The target is a bacterial phosphoribosyl-ATP diphosphatase, an enzyme of histidine biosynthesis. The binding site is almost entirely helical, with hydrophobic side chains lying among charged ones.

Target sequence: MQTLAQTVQDSAQSNNEKSYTKYLLTEGIEKITKKYGEEAFEVVIEAIKGDKKAFVSEVADELYHLFVLMHALGVDFSEIEAELARRHHKRNNFKG

Starting design, a 94-residue minibinder: QSAVEKLEKARDKAIKKLEKGEDVSDDELLNVAKNAFGVDEKKQKEFLKAYKEKKKKLSDKDAKKLAKQVIQMMSDKGRIYHFFAAQLLKIKNQ

Predicted complex (target, then binder):
Amino acid sequence: MQTLAQTVQDSAQSNNEKSYTKYLLTEGIEKITKKYGEEAFEVVIEAIKGDKKAFVSEVADELYHLFVLMHALGVDFSEIEAELARRHHKRNNFKG
Amino acid sequence: QSAVEKLEKARDKAIKKLEKGEDVSDDELLNVAKNAFGVDEKKQKEFLKAYKEKKKKLSDKDAKKLAKQVIQMMSDKGRIYHFFAAQLLKIKNQ
């Protein structure tokens, strides 16, 4: 997770104008969000099919677009962890 | 906020049926998917095709397990998607 986040950050800051990450950031947040949703649903489809190699490939695509979106929005991964922790307390009858 | 509530309602309705031992229809699965993601009809058809092909190879018990796992996975991913959509809305309103 942290390695992928660093790779996306490096690509966004690269001098290479042909970077796919730079292309996505230039196209805008609505495009990146749409790509994330498409990849997330494809992961579901591959999980059902049971093709492990295709599943790993789609998970990689999903995570990549998620980190590009996080970069574009200035959302640190710690904000995601805090939200997941909040939801965990809500589900546990006594911890909340 | 409203989008997450709609997703959670769709998830909970489908899960309650499975907990009663009832089947979940294709439309109920798609309802969860539509509330979780912005999915087009082509992807909905691909999803249902994959789901039906997997389901027909399973016992009734394992088919209900599959449905529950798929619904939970879509709900979890959709909550992440909606978190980012809400952040985008905050940026646009500034």

All structures and outcomes here come from computational predictions of the interface, not from measurements. Each variant is made from, and compared with, the best design so far, called the incumbent.

## Variant 1: R79Q

R79Q makes the design bind no differently in the prediction. Binder Arg79, on helix 4, lies against target Arg87, putting two positive charges close together. Glutamine keeps the contact and replaces the repulsion with a hydrogen bond, but this brings no clear gain and is not kept.

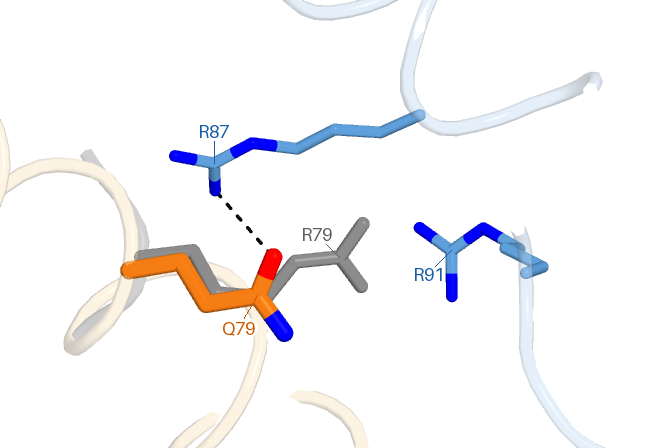
R79Q, with the old side chain in gray, the new one in orange, and target Arg87 and Arg91 in blue. The close-ups each come from a single predicted structure, whose polar contacts are dashed; some don't hold up in repeat predictions, and the text doesn't count them.

## Variant 2: K43R

K43R leaves predicted binding about unchanged. On binder helix 3, Lys43 rests on target Phe41 and forms a salt bridge with Glu42. Arginine adds a bridge to target Glu38 but also approaches the target's positive Lys35, so the effects may cancel. The starting design remains the incumbent.

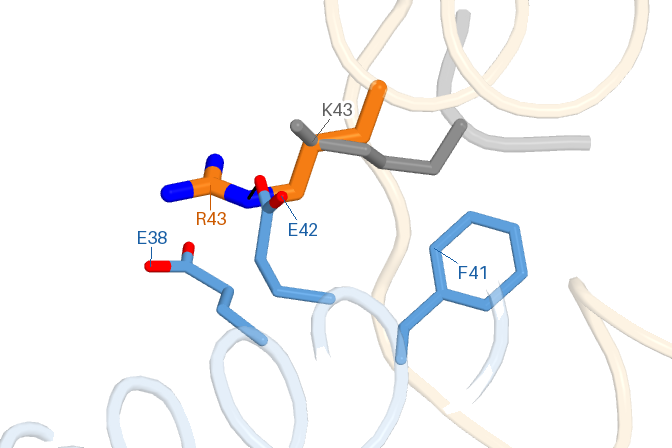
K43R beside target Glu38, Phe41 and Glu42.

## Variant 3: L88V

L88V: a better binder, as modelled. Both side chains reach from binder helix 4 to target Ile29 and Glu30. With valine, binder Ile91 and Lys92 gain packing against those same residues, while binder Phe84 loses target Ile80. The smaller side chain may let the end of the helix settle closer. L88V is carried forward.

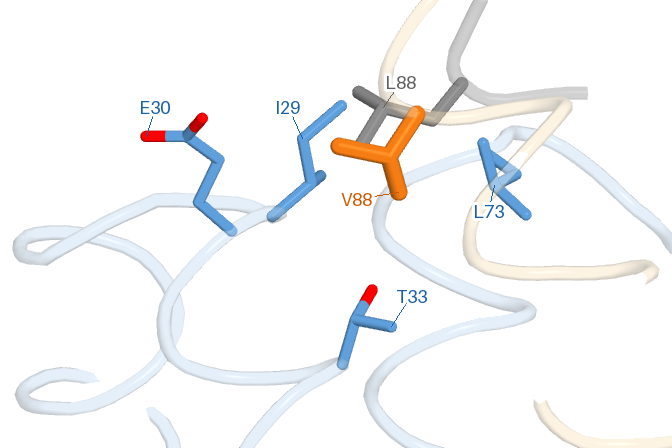
L88V with target Ile29, Glu30, Thr33 and Leu73.

## Variant 4: K43R/F47W/K54E/V88M

Following K43R/F47W/K54E/V88M, predicted binding is sharply reduced. In the incumbent, binder Phe47 covers target Phe41, Val44, Ile45 and Ile48, binder Lys54 also meets Ile48, and binder Val88 sits against target Ile29. The variant cannot be placed reliably, so its contacts are unknown. Extra bulk at position 47 or 88 is a possible cause, but no mutation is isolated and none is kept.

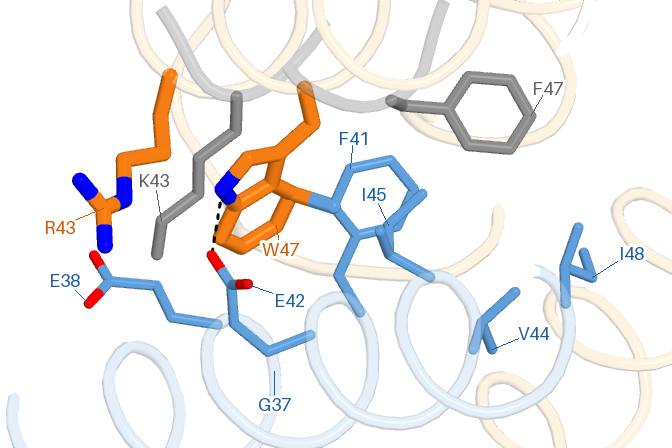
F47W and K43R with target residues including Glu38, Phe41, Val44 and Ile48.

## Variant 5: F84R

F84R is expected to lower affinity greatly. Binder Phe84, on helix 4, nestles among target Leu66, Leu69 and Leu73. Arginine yields no dependable model of the complex, probably because a leucine cluster offers nothing to compensate a buried charge. Phenylalanine stays.

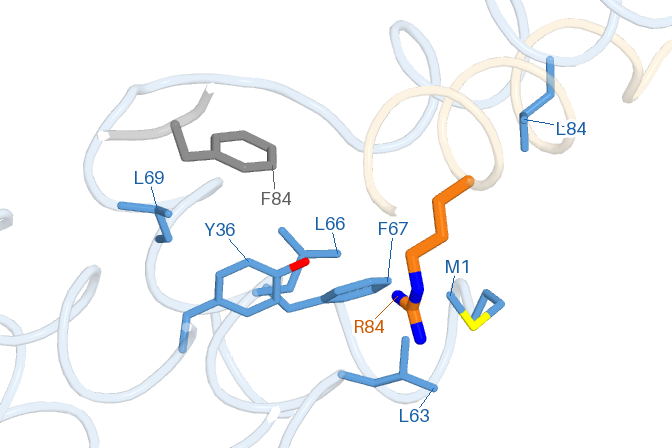
F84R laid onto the earlier design's pose, near target Tyr36, Leu66, Phe67 and Leu69.

## Variant 6: Q44E/A50E/M73A/Y81F

The Q44E/A50E/M73A/Y81F variant is predicted to bind more weakly than the incumbent. Shortening binder Met73 to alanine removes its packing against target Val44 and Ala47, and binder Ile91 loses target Ile29. Binder Glu50 adds contact with target Ile45, while positions 44 and 81 keep their neighbours. Lost hydrophobic coverage is a plausible cause, though the mutations are not separated. The set is dropped.

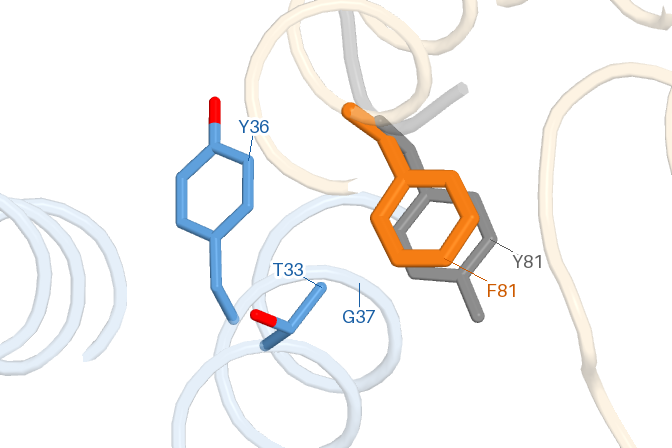
Y81F against target Thr33, Tyr36 and Gly37.

## Variant 7: I80V

I80V makes no real difference to modelled binding. Either side chain on binder helix 4 reaches target Tyr36, suggesting that isoleucine's extra carbon adds little. The binder keeps Ile80.

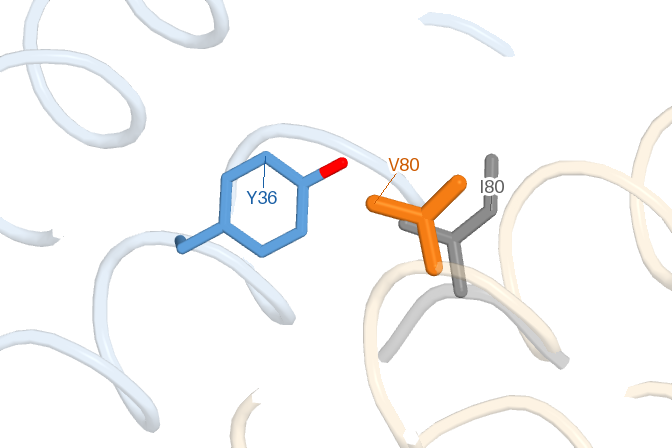
I80V next to target Tyr36.

## Variant 8: K43R/M74L

K43R/M74L strengthens predicted binding. Binder Arg43 forms salt bridges with target Glu38 and Glu42. On helix 4, binder Leu74 keeps methionine's contact with target Val44 and adds Phe41, while the binder's loop residue Phe37 gains target Gly37. K43R alone is neutral in the starting design, which hints that leucine's fit on this nonpolar surface matters, but M74L is not tested alone. Both mutations are carried forward.

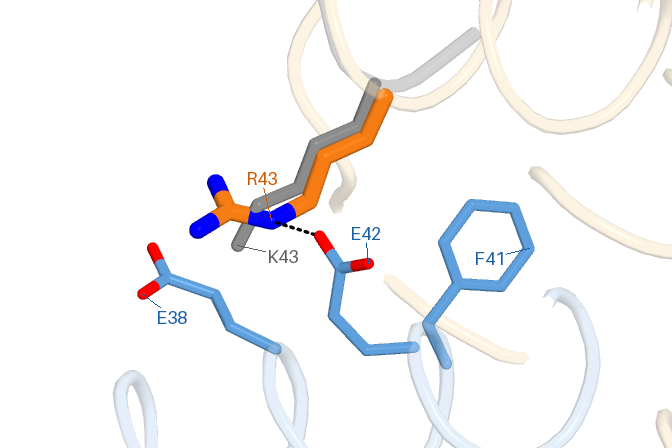
K43R with target Glu38, Phe41 and Glu42.

## Variant 9: R43V

R43V: a worse binder, by prediction. Valine still touches target Phe41 but cannot pair with Glu38 or Glu42. Losing those salt bridges with nothing in return may be the cost, and valine's branched side chain is also less favorable in a helix. Arg43 remains in the incumbent.

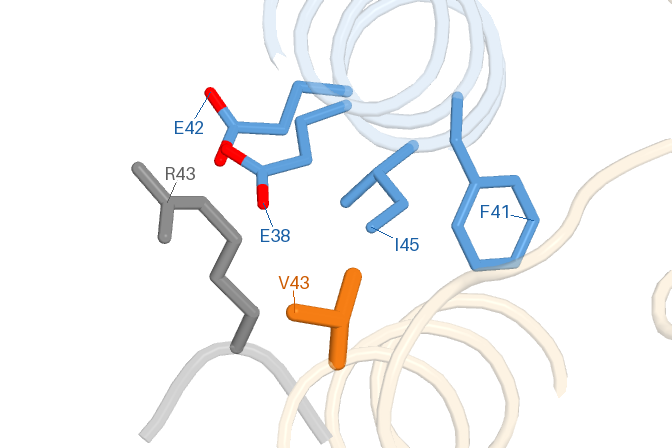
R43V near target Glu38, Phe41, Glu42 and Ile45.

## Variant 10: E46K/F47V/Y51I/K77W

Following E46K/F47V/Y51I/K77W, computed binding falls steeply. In the incumbent, binder Lys77 lies across target Ala40, Val43 and Val44 and ends in a salt bridge with Glu62, which tryptophan cannot make. The set also shrinks binder Phe47, reverses the charge that pairs with target Lys49, and replaces a tyrosine that grazes target Ile48. No trustworthy bound structure emerges to show which change matters, and all are discarded.

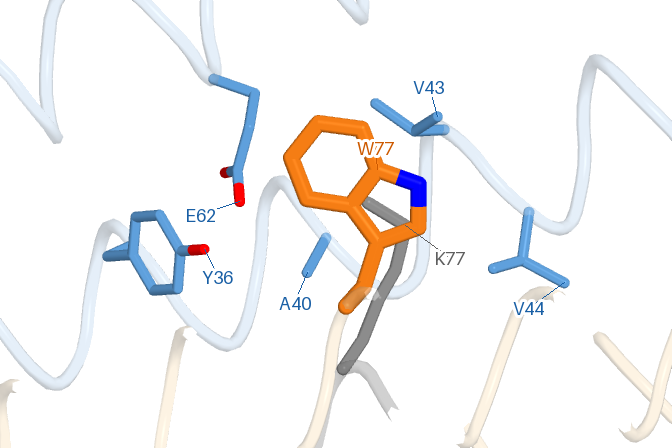
K77W among target Tyr36, Ala40, Val43, Val44 and Glu62.

## Variant 11: K92Q

K92Q is expected to leave affinity intact. Near the end of helix 4, binder Lys92 forms a salt bridge with target Glu30. Glutamine keeps the packing and offers a hydrogen bond instead, so a neutral polar partner appears sufficient. The incumbent stands.

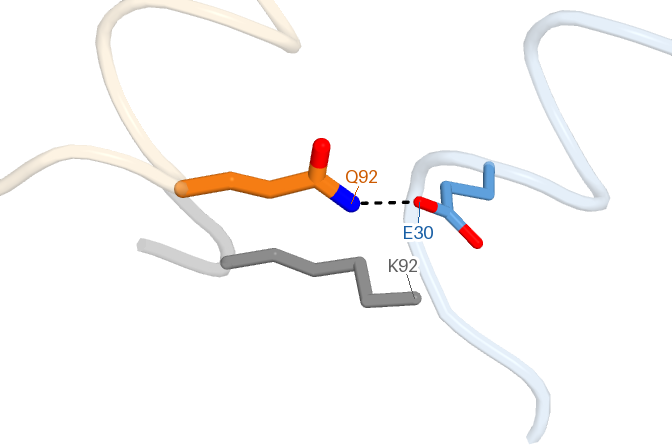
K92Q facing target Glu30.

## Variant 12: R43A/R79D/Y81F/F83W

The R43A/R79D/Y81F/F83W variant binds more strongly than the incumbent in the model. Binder Phe83 has no consistent partner in the incumbent, whereas the larger tryptophan reaches target Val75 and Glu83. Binder Asp79 brings an opposite charge into light contact with target Arg87, and binder Phe81 keeps tyrosine's seat on target Thr33, Tyr36 and Gly37. Binder Ala43 retains target Phe41 but gives up the salt bridges. Gains on helix 4 may outweigh that loss, though no single mutation can be credited. All four are carried forward.

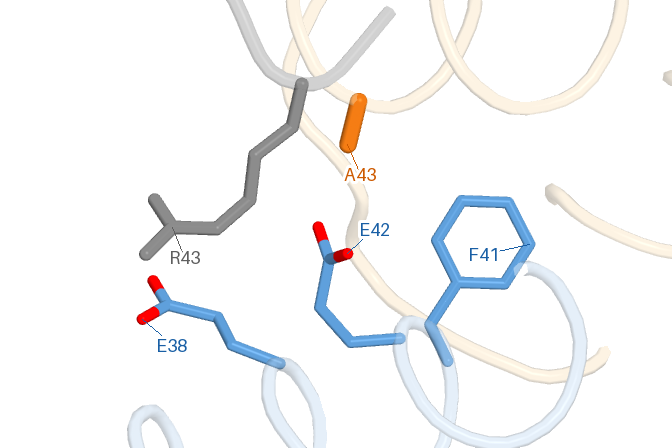
R43A beside target Glu38, Phe41 and Glu42.

## Variant 13: A85K

A85K makes the design bind better in the prediction. Binder Ala85, on helix 4, has no persistent contact with the target, and lysine only brushes target Thr33. The contacts do not explain the gain. This variant becomes the incumbent.

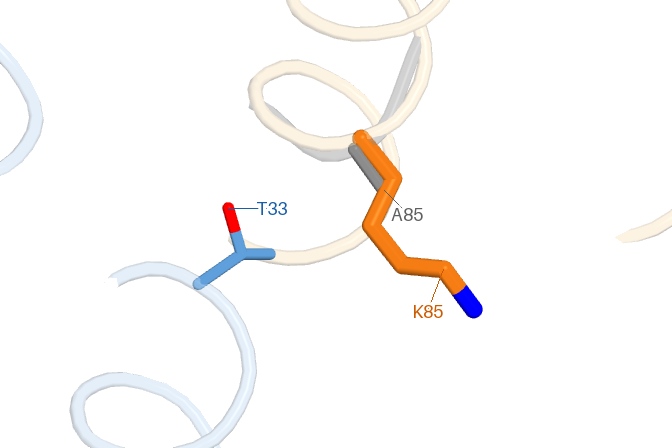
A85K near target Thr33.

## Variant 14: E46D/L74Q

E46D/L74Q greatly weakens predicted binding. The shorter binder Asp46 loses target Ile45 while staying near the like-charged Glu42. Binder Gln74 keeps target Val44 but loses Phe41, placing a polar amide on a hydrophobic surface. Farther away, binder Asp79 loses a backbone hydrogen bond to target Arg87, and binder Trp83 leaves target Val75. Either mutation could be loosening the fit, and neither is kept.

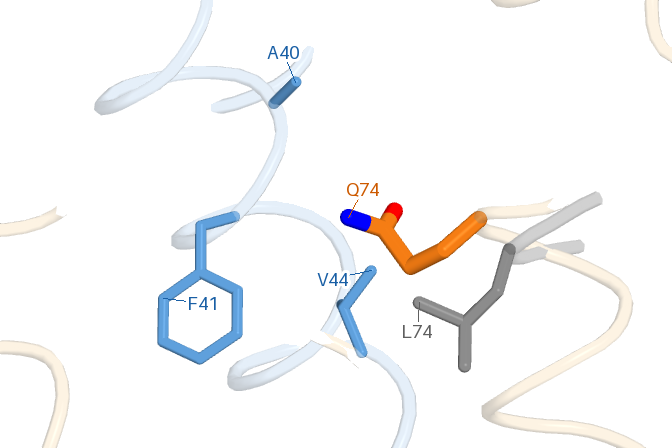
L74Q with target Ala40, Phe41 and Val44.

## Variant 15: A43L/I71V/M73F/Q87D

A43L/I71V/M73F/Q87D: a far worse binder, as computed. The set enlarges binder Ala43, which faces target Phe41, and binder Met73, which faces target Val44 and Ala47. It also puts a charge where binder Gln87 meets target Leu73; binder Ile71 has no regular target contact. Crowding or an unpaired charge could be responsible, but the predicted complex is too uncertain to tell. The incumbent is retained.

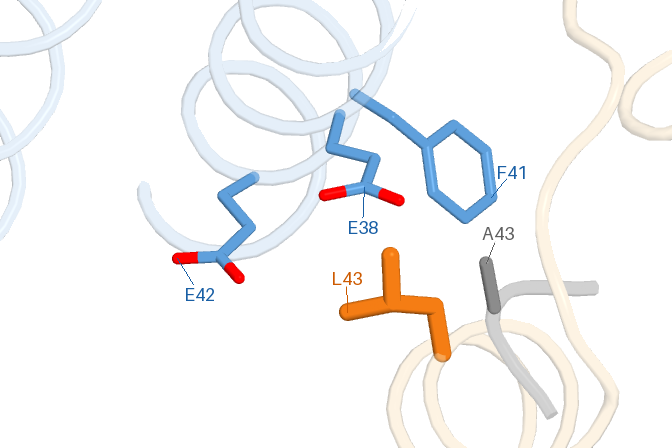
A43L near target Glu38, Phe41 and Glu42.

## Variant 16: I80Y

Following I80Y, modelled binding is reduced. Binder Ile80 only skims target Tyr36, Leu84 and Arg87. Tyrosine packs against the last two, and binder Lys77 gains target Ala40. However, binder Asp79 loses its backbone hydrogen bond, and binder Trp83 and Phe84 lose target Val75 and Leu73, respectively. The large ring seems to gain contact at its neighbours' expense, and isoleucine stays.

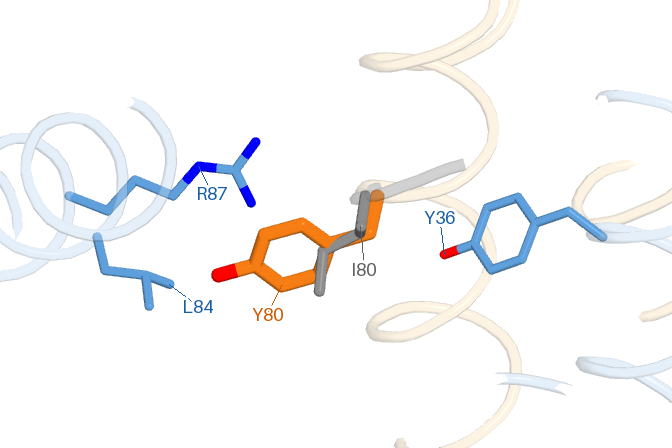
I80Y among target Tyr36, Leu84 and Arg87.

## Variant 17: E46K

E46K is expected to leave affinity about where it is. On helix 3, binder Glu46 rests on target Ile45, close to the negative Glu42. Lysine keeps the packing and turns the repulsion into a salt bridge. Charge pairs that compete with water often yield little, which may apply here. The mutation is not adopted.

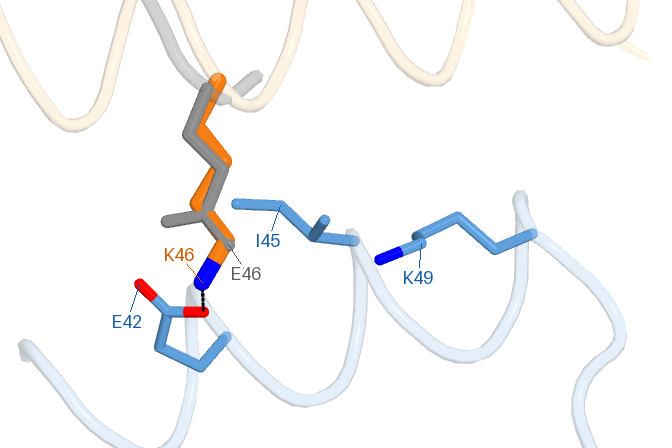
E46K with target Glu42, Ile45 and Lys49.

## Variant 18: E46D/Y51F/V70E/Q87N

The E46D/Y51F/V70E/Q87N variant is predicted to bind much more weakly than the incumbent. V70E introduces a charge where valine meets target Ile48, a residue that binder Tyr51 touches only lightly. E46D and Q87N shorten side chains that reach target Ile45 and Leu73. These changes could spoil the hydrophobic packing, but there is no reliable binding geometry to confirm it. None is carried forward.

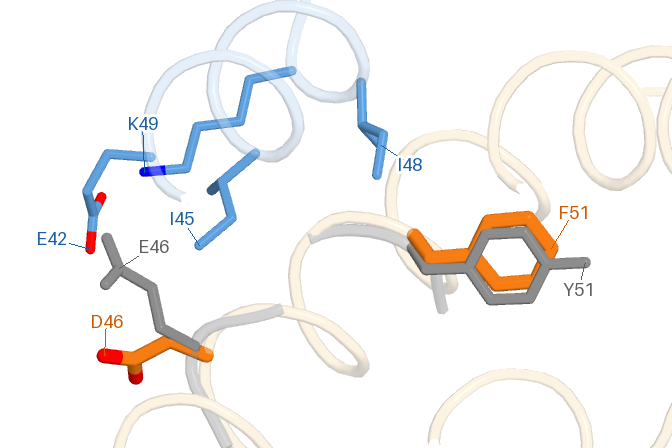
E46D and Y51F laid onto the earlier design's pose, with target Glu42, Ile45, Ile48 and Lys49.

## The resulting design and its interface

The best design overall is variant 13, which differs from the start by K43A/M74L/R79D/Y81F/F83W/A85K/L88V. Its interface is modelled with confidence, and its predicted binding is far better than that of the starting design.

Final sequence: QSAVEKLEKARDKAIKKLEKGEDVSDDELLNVAKNAFGVDEKAQKEFLKAYKEKKKKLSDKDAKKLAKQVIQMLSDKGDIFHWFKAQVLKIKNQ

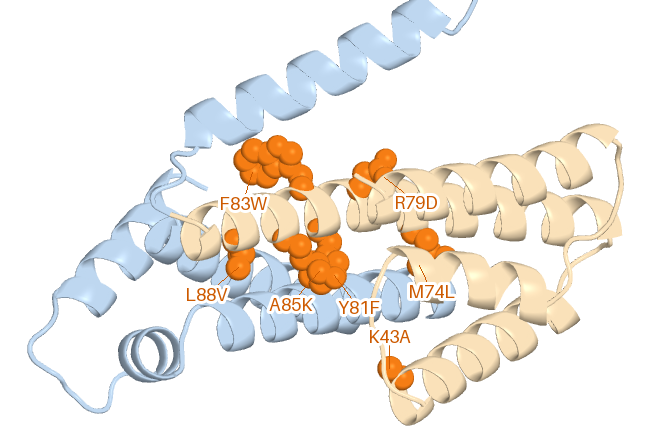
The whole final complex, with the target in pale blue, the binder in pale orange, and side chains that differ from the start as orange spheres.

The predictions favor well-fitted nonpolar side chains on two target patches. The first, formed by target Phe41, Val44, Ile45 and Ile48, is covered by binder Phe37, Phe47, Val70, Met73 and Leu74. The second, around target Leu66, Leu69, Leu73 and Val75, takes binder Phe84, flanked by Trp83, Gln87 and Ile91. Alongside these, the favored binder has an aromatic ring at position 81 over target Tyr36, a compact valine at 88 against target Ile29, and a lysine at 77 reaching target Glu62. Lysine at 85 also helps, for reasons the contacts leave open. Single mutations support the choices at 84, 85 and 88; the others rest on contacts and combined changes.

Binder positions 46, 79 and 92 accept more than one polar side chain, and better charge pairing alone brings no predicted gain at 43, 46 or 79. The predictions argue against arginine at 84, valine at 43 and a bulky tyrosine at 80, where isoleucine or valine suffices. Less directly, the combined variants warn against resizing positions 47 and 73, replacing the lysine at 77 with a large ring, or putting polar or charged groups at 70 and 74.